Side-chain recognition between an antibody Fv and an OmpR/PhoB-type domain

An arginine projected from a helix of the target, an OmpR/PhoB-type domain-containing protein from Sinorhizobium, and met an acidic residue from each chain of the starting antibody. All structures and binding effects described here were computed, not measured.

Target sequence: MRGCLTPAEIRVFDKLLASGPEGIAKVDLSIHLFGDLGTAESKMNRTAKLVSRIRQKLDRYGYHIQRNPPLKHGVYRLIPEAA

Starting Fv: VH: QVQLQESGPGLVAPSQSLSITCTVSGFSHTLYIVNWVRQPPGKGLEWLGMISFSDITLYNSALKSRLSISKDNSKSQVFLKMNSLHTDDTARYYCAREYKGSFKYWGQGTTVTVSS VL: DIVLTQSPASLSASVGETVTITCRASGNIEDYLAWYQQKQGKSPQLLVYYASSLADGVPSRFSGSGSGTQYSLKINSLQPDDFGSYYCQHDYYSYTFGGGTKLEIK

Co-folded model of the target and the binder:
């Protein structure tokens, strides 16, 4: 439905929120979501898909996801919109 | 070690409300999502809803008008409330903790009977 | 939105046989699928997550496979302890269980 987060997307949002202003490396987020099984490449691709899906939904939660912040390649972090 | 334990009323009359508490132990300040699942006698598993670390809730769409899930982090408790009970709500109610997208940790469940 | 249809609804098999239980999704769930075993009177136990990853402590005679809309749980060399009910579950849009498969040992 229209912009509600799915269970997998909620796992991403919770982890990003808990990671604070430093954010989390994409590889570490993928391990959090999918564990040690499967290839690192497959988990990274699935993680990127989840992040892409939730970016347009986050307005109702007051956040957006910044990718690759300055000097932090391969990192995602959650940015409050009213900050 | 992770443990979950449900505590509920046992017997409830139709049209009344059900409240069940899930007490979660063995966690050391880690992220967790708690799910509620029920199983009527002789029937399959039915997911009811969840609450995330950041208090995001999702509900089974068929039941969401009657459901409320909340938590008290200071007591490590998650609460399920269901209003307007029917005899069809008779079931064993479980709480389960998500781990990497799956329900790895389950309570023993508590039986709730809705009968006059 | 996504409906899971398990087949068969019930199955009888002998110790030592190999059985396969299927789960069909009404739309692509991208391997967001788990399998659970539930023995009579007990809580469900996780067998497989993310379609094919075996949970800790689950015997290797269990295996999950599939992709897209078609998924299977295979049990090689069936043991007496394997009887019970099996459920698939997706977590793609919400957490939804399949209707279950009851496995009876002959």
């Amino acid at each position: 439905m229209r912009g509600c987060l799915t269970p997998a997307e909620i796992r991403v949002f919770d982890k990003l929120l808990a990671s604070g202003p430093e954010g989390i490396a994409k590889v570490d987020l993928s391990i959090h979501l999918f564990g040690d099984l499967g290839t690192a490449e497959s988990k990274m691709n699935r993680t990127a898909k989840l992040v892409s899906r939730i970016r347009q939904k986050l307005d109702r939660y007051g956040y957006h996801i910044q990718r690759n912040p300055p000097l932090k390649h391969g990192v995602y972090r959650l940015i409050p919109e009213a900050a | 070690q992770v443990q979950l334990q449900e505590s509920g009323p046992g017997l409830v009359a139709p049209s009344q409300s059900l409240s069940i508490t899930c007490t979660v132990s063995g966690f050391s300040h880690t992220l967790y999502i708690v799910n509620w699942v029920r199983q009527p006698p002789g029937k399959g598993l039915e997911w009811l809803g969840m609450i995330s670390f950041s208090d995001i809730t999702l509900y089974n769409s068929a039941l969401k008008s009657r459901l409320s899930i909340s938590k008290d982090n200071s007591k490590s408790q998650v609460f399920l409330k269901m209003n307007s009970l029917h005899t069809d709500d008779t079931a064993r109610y479980y709480c389960a903790r998500e781990y990497k997208g799956s329900f790895k940790y389950w309570g023993q469940g508590t039986t709730v009977t809705v009968s006059s | 939105d996504i409906v899971l249809t398990q087949s068969p609804a019930s199955l009888s098999a002998s110790v030592g046989e190999t059985v396969t239980i299927t789960c069909r999704a009404s739309g692509n769930i991208e391997d967001y699928l788990a399998w659970y075993q539930q023995k009579q009177g007990k809580s469900p136990q996780l067998l497989v997550y993310y379609a094919s990853s075996l949970a800790d402590g689950v015997p290797s005679r269990f295996s999950g496979s599939g992709s897209g809309t078609q998924y299977s749980l295979k049990i090689n060399s069936l043991q007496p302890d394997d009887f019970g009910s099996y459920y698939c579950q997706h977590d793609y849009y919400s957490y939804t269980f399949g209707g279950g498969t009851k496995l009876e040992i002959k």

Antibody residues are marked HC (heavy chain) or LC (light chain) and numbered sequentially along each chain; unmarked residues belong to the target. The arginine, Arg11, formed salt bridges with HC Glu98 and LC Asp91. Each variant was compared with the best design up to that point, called the reference.

With alanine in place of HC Lys100, the Fv ended up with about the same predicted binding. The lysine had rested against Gly35, whereas alanine only grazed Arg11 and Leu33, and LC Tyr50 lost its packing against Phe34. The swap was not kept.

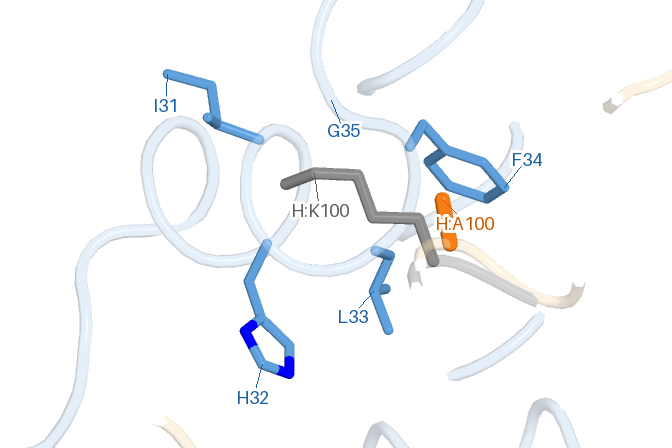
Alanine (orange) in place of HC Lys100 (gray), with target residues Ile31 to Gly35 in blue. Only one of the repeated predictions is pictured each time, with dashes for its possible hydrogen bonds; only those that persist from model to model count as bonds in the text.

Aspartate in place of LC Tyr93 appeared to improve predicted binding and entered the reference. Both side chains merely brushed Thr6 and Pro7, but LC Asp91 gained contact with Pro7, so the benefit may have been indirect.

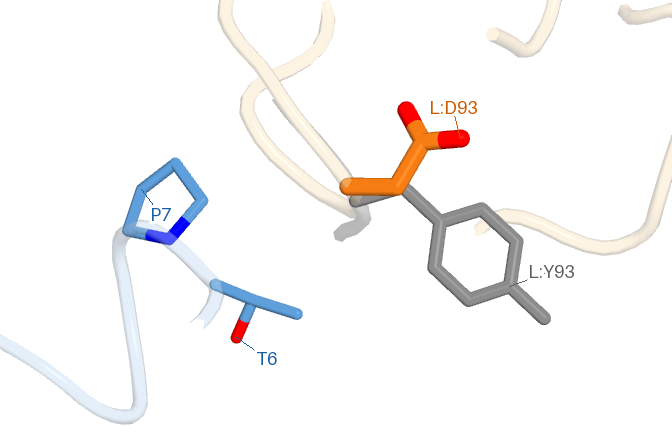
Aspartate in place of LC Tyr93, near Thr6 and Pro7.

For phenylalanine in place of HC Ser52, the computed binding outlook was strongly negative. Serine had hydrogen-bonded to Asp14, and the variant could not be placed reliably on the target. A phenyl ring cannot supply that bond and was probably too bulky.

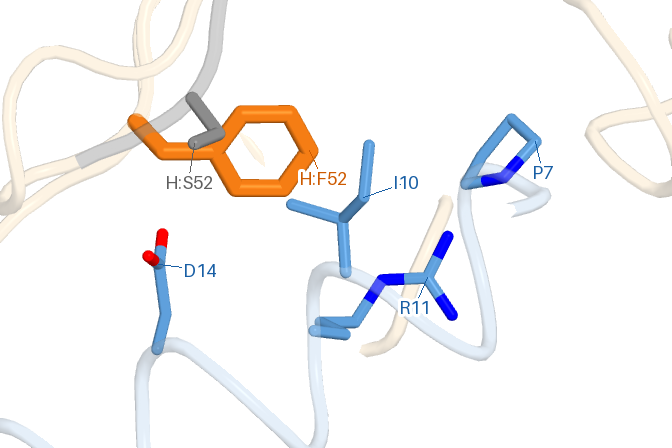
Phenylalanine in place of HC Ser52, with Pro7, Ile10, Arg11 and Asp14.

What asparagine in place of HC Ser52 did was sharply reduce predicted binding, again leaving the pose uncertain. Asparagine can donate hydrogen bonds, so polarity alone seemed insufficient to replace the serine at Asp14.

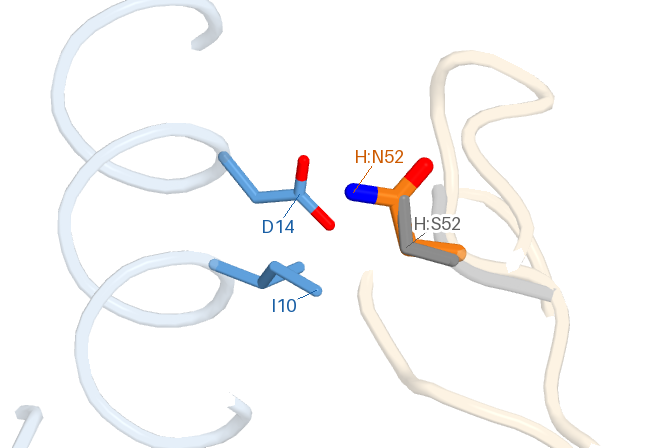
Asparagine in place of HC Ser52, overlaid on the earlier design's pose beside Ile10 and Asp14.

With asparagine in place of LC Tyr50, the Fv became a stronger predicted binder and the new reference. Tyrosine had lain against Phe34, Leu37 and Arg46, hydrogen-bonding to the arginine; the shorter amide bonded to the backbone of Phe34 instead. HC Lys100 gained a bond to the His32 backbone, LC Glu30 a backbone bond with Arg46, and LC Tyr32 contact with Phe34. These gains apparently outweighed the lost packing, which included LC Tyr49 against Leu37 and HC Ile56 against Tyr61.

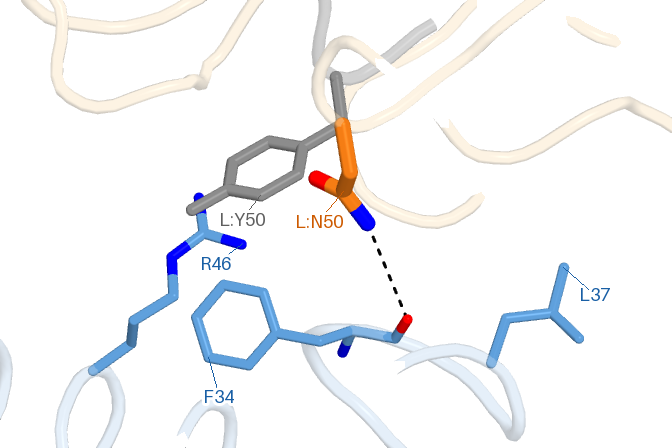
Asparagine in place of LC Tyr50, with Phe34, Leu37 and Arg46.

Tyrosine in place of HC Lys100, proline in place of HC Gly101 and methionine in place of LC Tyr32 together appeared to impair modelled binding. Lysine had bonded to the backbone of Ile31 and His32 and lain along Leu33 to Gly35; tyrosine kept only Gly35. Proline reached Phe34, but methionine lost the aromatic ring's fit against Ala8 and Phe34. No single swap could be blamed.

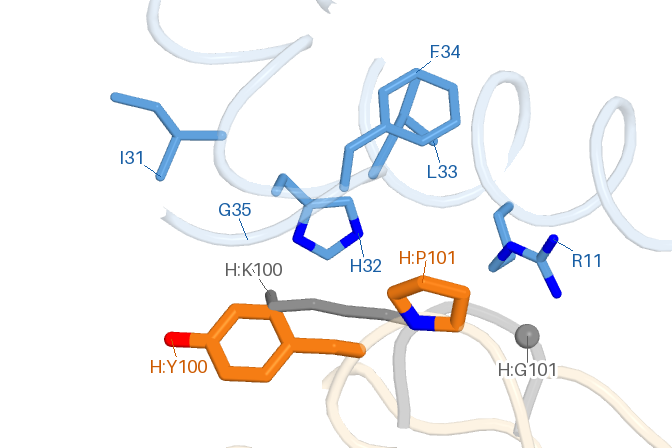
Tyrosine and proline in place of HC Lys100 and HC Gly101, with Arg11 and Ile31 to Gly35.

For valine in place of HC Leu58, the predicted outlook was strongly negative, and no dependable pose emerged. Leucine had covered Pro7 and Ile10, a nonpolar patch that the shorter, beta-branched valine perhaps could not reach.

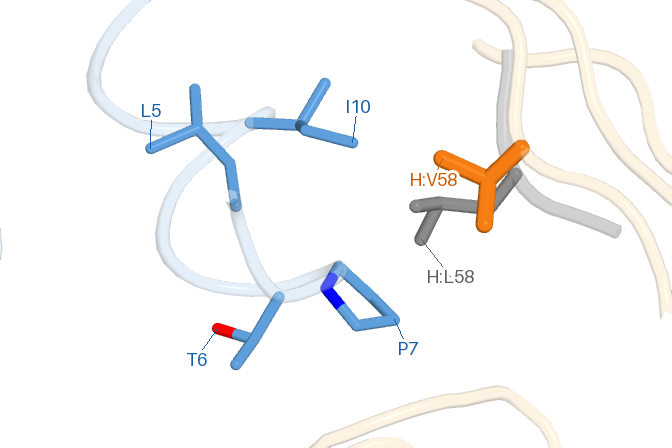
Valine in place of HC Leu58, with Leu5, Thr6, Pro7 and Ile10.

What alanine in place of HC Lys100 did on the current reference was boost predicted binding, and it was kept. Alanine gave up the lysine's backbone bonds and retained only the Phe34 contact, while HC Ser54 gained a backbone hydrogen bond with Asp14. The same swap had been neutral before the two LC changes, so its value seemed to depend on its surroundings.

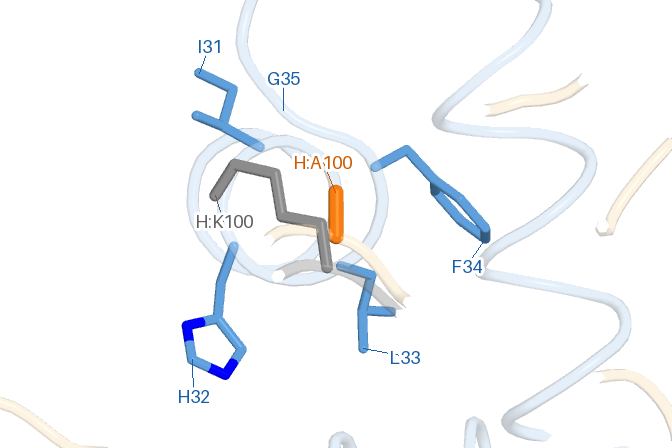
Alanine in place of HC Lys100, beside Ile31 to Gly35.

With glycine in place of HC Asp55, the Fv was predicted to bind much like the reference, which stood. Neither residue made lasting contact with the target.

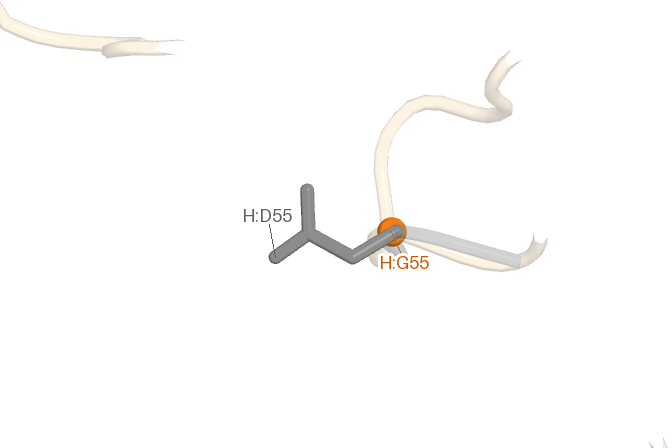
Glycine in place of HC Asp55, with no target residue close enough to draw.

Leucine in place of HC Phe53 appeared to impair computed binding. The backbone hydrogen bond to Asp14 survived, but packing against that residue vanished, as did the contact of HC Leu31 with Ala18. The broad ring probably fitted the helix better.

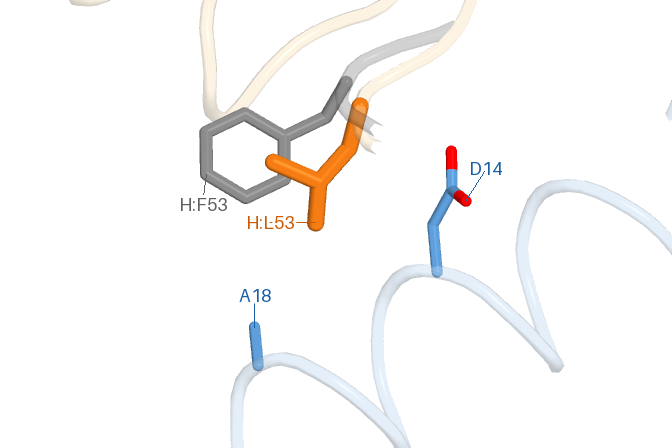
Leucine in place of HC Phe53, with Asp14 and Ala18.

For isoleucine in place of HC Leu31, glutamine in place of HC Tyr32 and methionine in place of LC Ser53, the predicted outlook was positive, and all three were carried forward. Isoleucine kept the contacts with Lys15 and Ala18, glutamine like tyrosine made no persistent contact, and methionine extended beyond Leu37 to Gly38. HC Phe53 also reached Ala18, while HC Tyr99 settled against Gly35 and bonded to the Asp36 backbone. The credit could not be divided among the swaps.

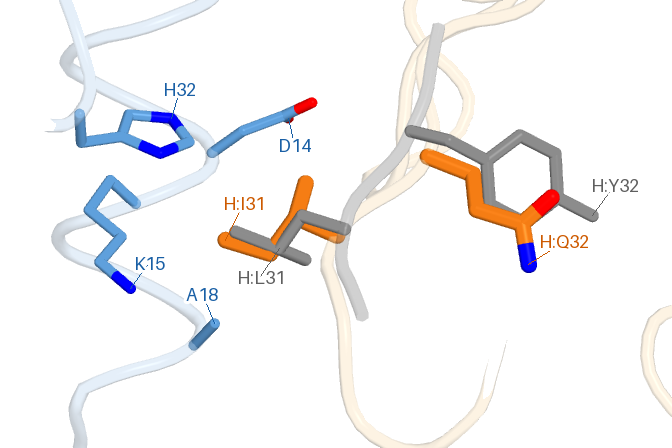
Isoleucine and glutamine in place of HC Leu31 and HC Tyr32, with target Asp14, Lys15, Ala18 and His32.

What leucine in place of HC Thr57 did was leave predicted binding about as it was. Threonine had no stable contact and leucine only skimmed Arg2, so the reference stood.

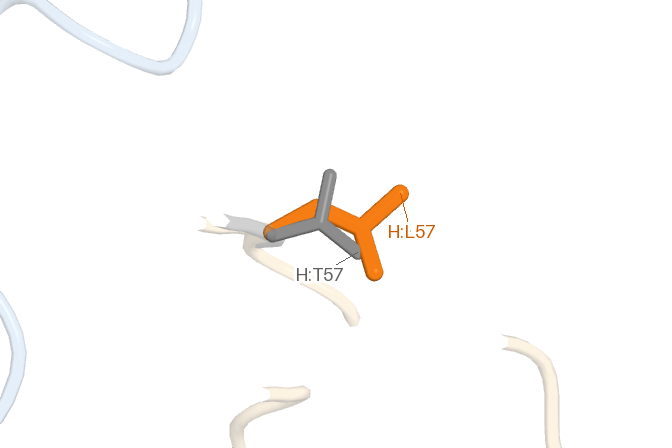
Leucine in place of HC Thr57, with no target residue close enough to draw.

With serine in place of HC Ile33, glycine in place of HC Asp55 and leucine in place of HC Thr57, modelled binding ended up about level, and none was adopted. No new residue engaged the target steadily. The isoleucine's contact with Arg11 and the packing of HC Phe53 against Asp14 and Ala18 were lost; the contacts did not explain why this cost so little.

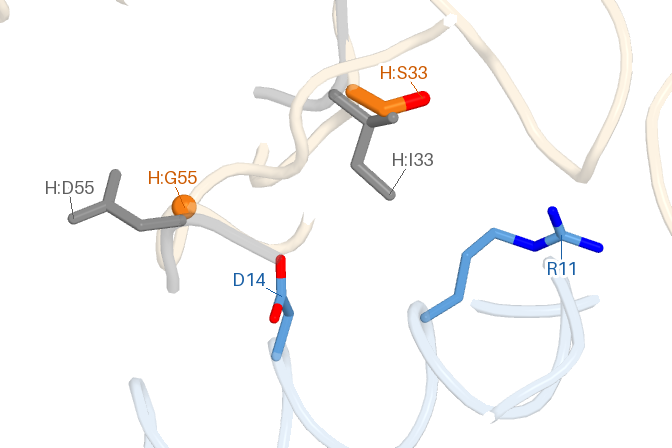
Serine and glycine in place of HC Ile33 and HC Asp55, with Arg11 and Asp14.

Asparagine in place of HC His29 appeared to have no real effect on predicted binding and was set aside. Neither side chain consistently met the target.

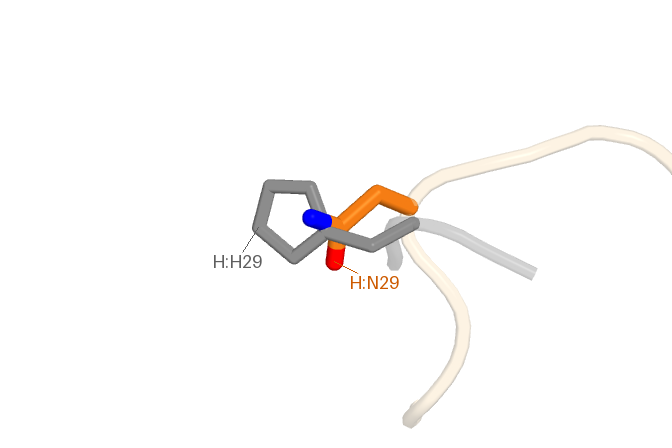
Asparagine in place of HC His29, with no target residue close enough to draw.

For tyrosine in place of LC Asp91, the computed outlook was neutral, and aspartate stayed. A salt bridge to Arg11 gave way to glancing contacts with Pro7 and Arg11, and HC Ile33 lost touch with the arginine. That bridge seemed dispensable, perhaps because HC Glu98 still offered a countercharge.

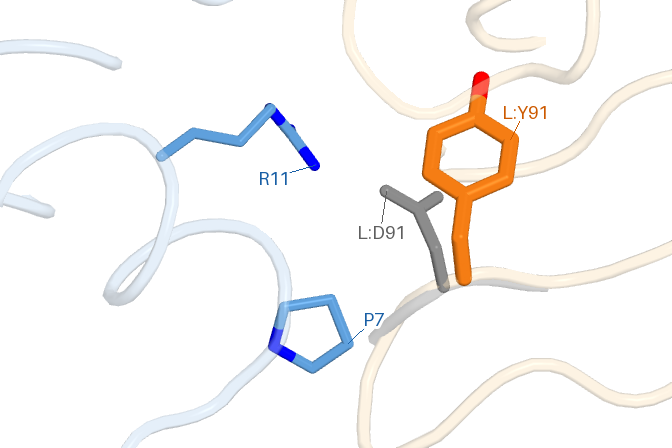
Tyrosine in place of LC Asp91, with Pro7 and Arg11.

What serine in place of HC Ile33 did alone was leave predicted binding essentially unchanged, and it was not kept. Packing against Arg11 disappeared, along with the backbone bonds linking HC Ser54 to Asp14 and HC Tyr99 to Asp36, suggesting that none was decisive.

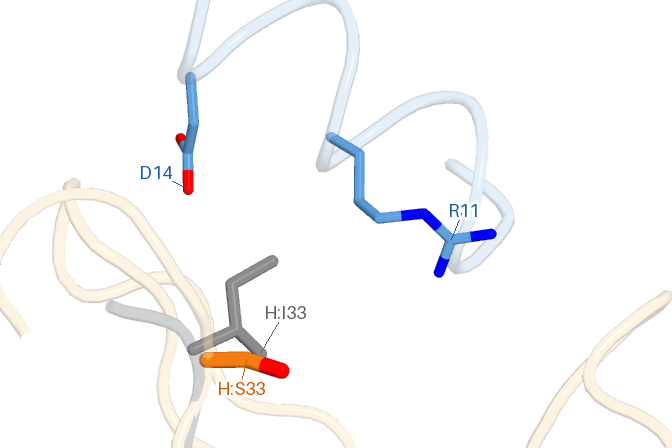
Serine in place of HC Ile33, with Arg11 and Asp14.

With threonine in place of HC Ser52, the Fv became a far weaker predicted binder with no trustworthy pose. Threonine retains a hydroxyl like the one that bonded to Asp14 but adds a methyl group. Since all three replacements were larger than serine, tight space was the likeliest common cause.

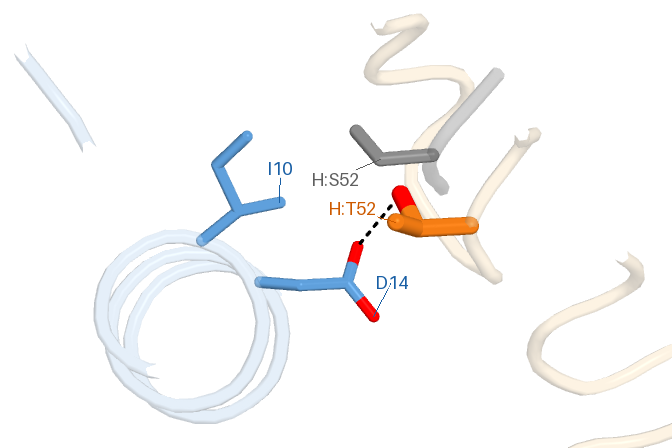
Threonine in place of HC Ser52, with Ile10 and Asp14.

Arginine in place of HC Tyr99, glutamine in place of HC Gly101 and tyrosine in place of LC Asn50 together appeared to impair predicted binding. Arginine lost the hold on Gly35 and Asp36, and the restored tyrosine traded the Phe34 backbone bond for contacts with Phe34 and Arg46. Glutamine met Arg11 and Phe34 and bonded to the Leu33 backbone, but HC Ile33 and HC Ala100 lost their packing. The new contacts evidently did not compensate, though no swap was isolated.

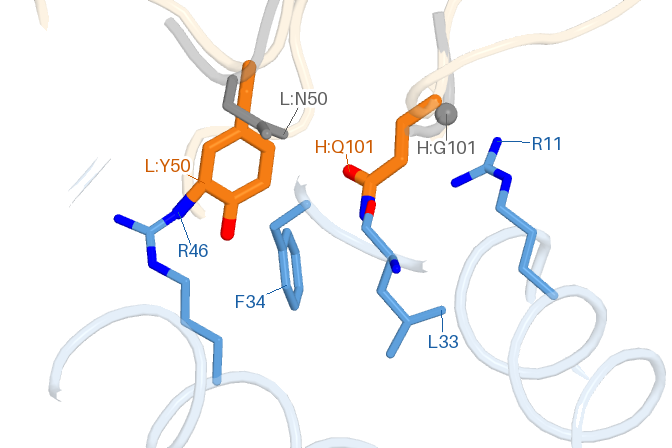
Glutamine in place of HC Gly101 and tyrosine in place of LC Asn50, with Arg11, Leu33, Phe34 and Arg46.

The best design carried HC Ile31, HC Gln32, HC Ala100, LC Asn50, LC Met53 and LC Asp93. It was predicted to bind far better than the starting Fv, with a confidently modelled interface.

Final Fv: VH: QVQLQESGPGLVAPSQSLSITCTVSGFSHTIQIVNWVRQPPGKGLEWLGMISFSDITLYNSALKSRLSISKDNSKSQVFLKMNSLHTDDTARYYCAREYAGSFKYWGQGTTVTVSS VL: DIVLTQSPASLSASVGETVTITCRASGNIEDYLAWYQQKQGKSPQLLVYNASMLADGVPSRFSGSGSGTQYSLKINSLQPDDFGSYYCQHDYDSYTFGGGTKLEIK

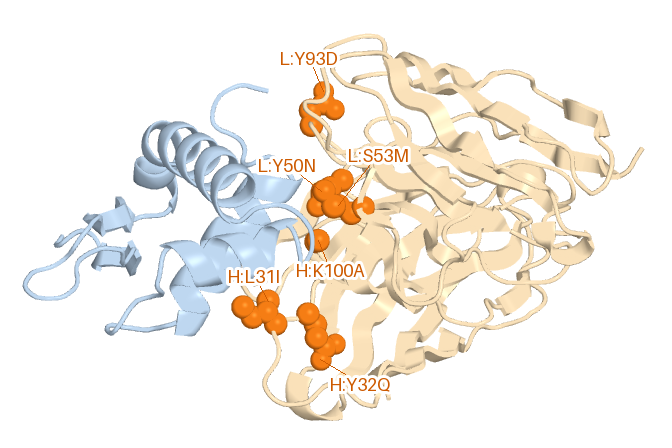
The final complex, with the target pale blue, the binder pale orange and side chains that differ from the start as orange spheres.

The predictions favored a close fit to the helix bearing Asp14: a small serine at HC 52 to bond with the carboxylate, an aromatic ring at HC 53, and leucine at HC 58 over Pro7 and Ile10. Arg11 remained paired with HC Glu98, LC Asp91 and LC Tyr95, although the aspartate was replaceable. Along Phe34 to Gly38, they favored a short amide at LC 50 that could reach the backbone and, in that setting, alanine at HC 100. Methionine at LC 53 was supported only as part of a group, while aspartate was preferred to tyrosine at LC 93. They argued most strongly against enlarging HC 52 or shortening HC 58, and also against removing the HC 53 ring or making the combined swaps that put larger residues at HC 101.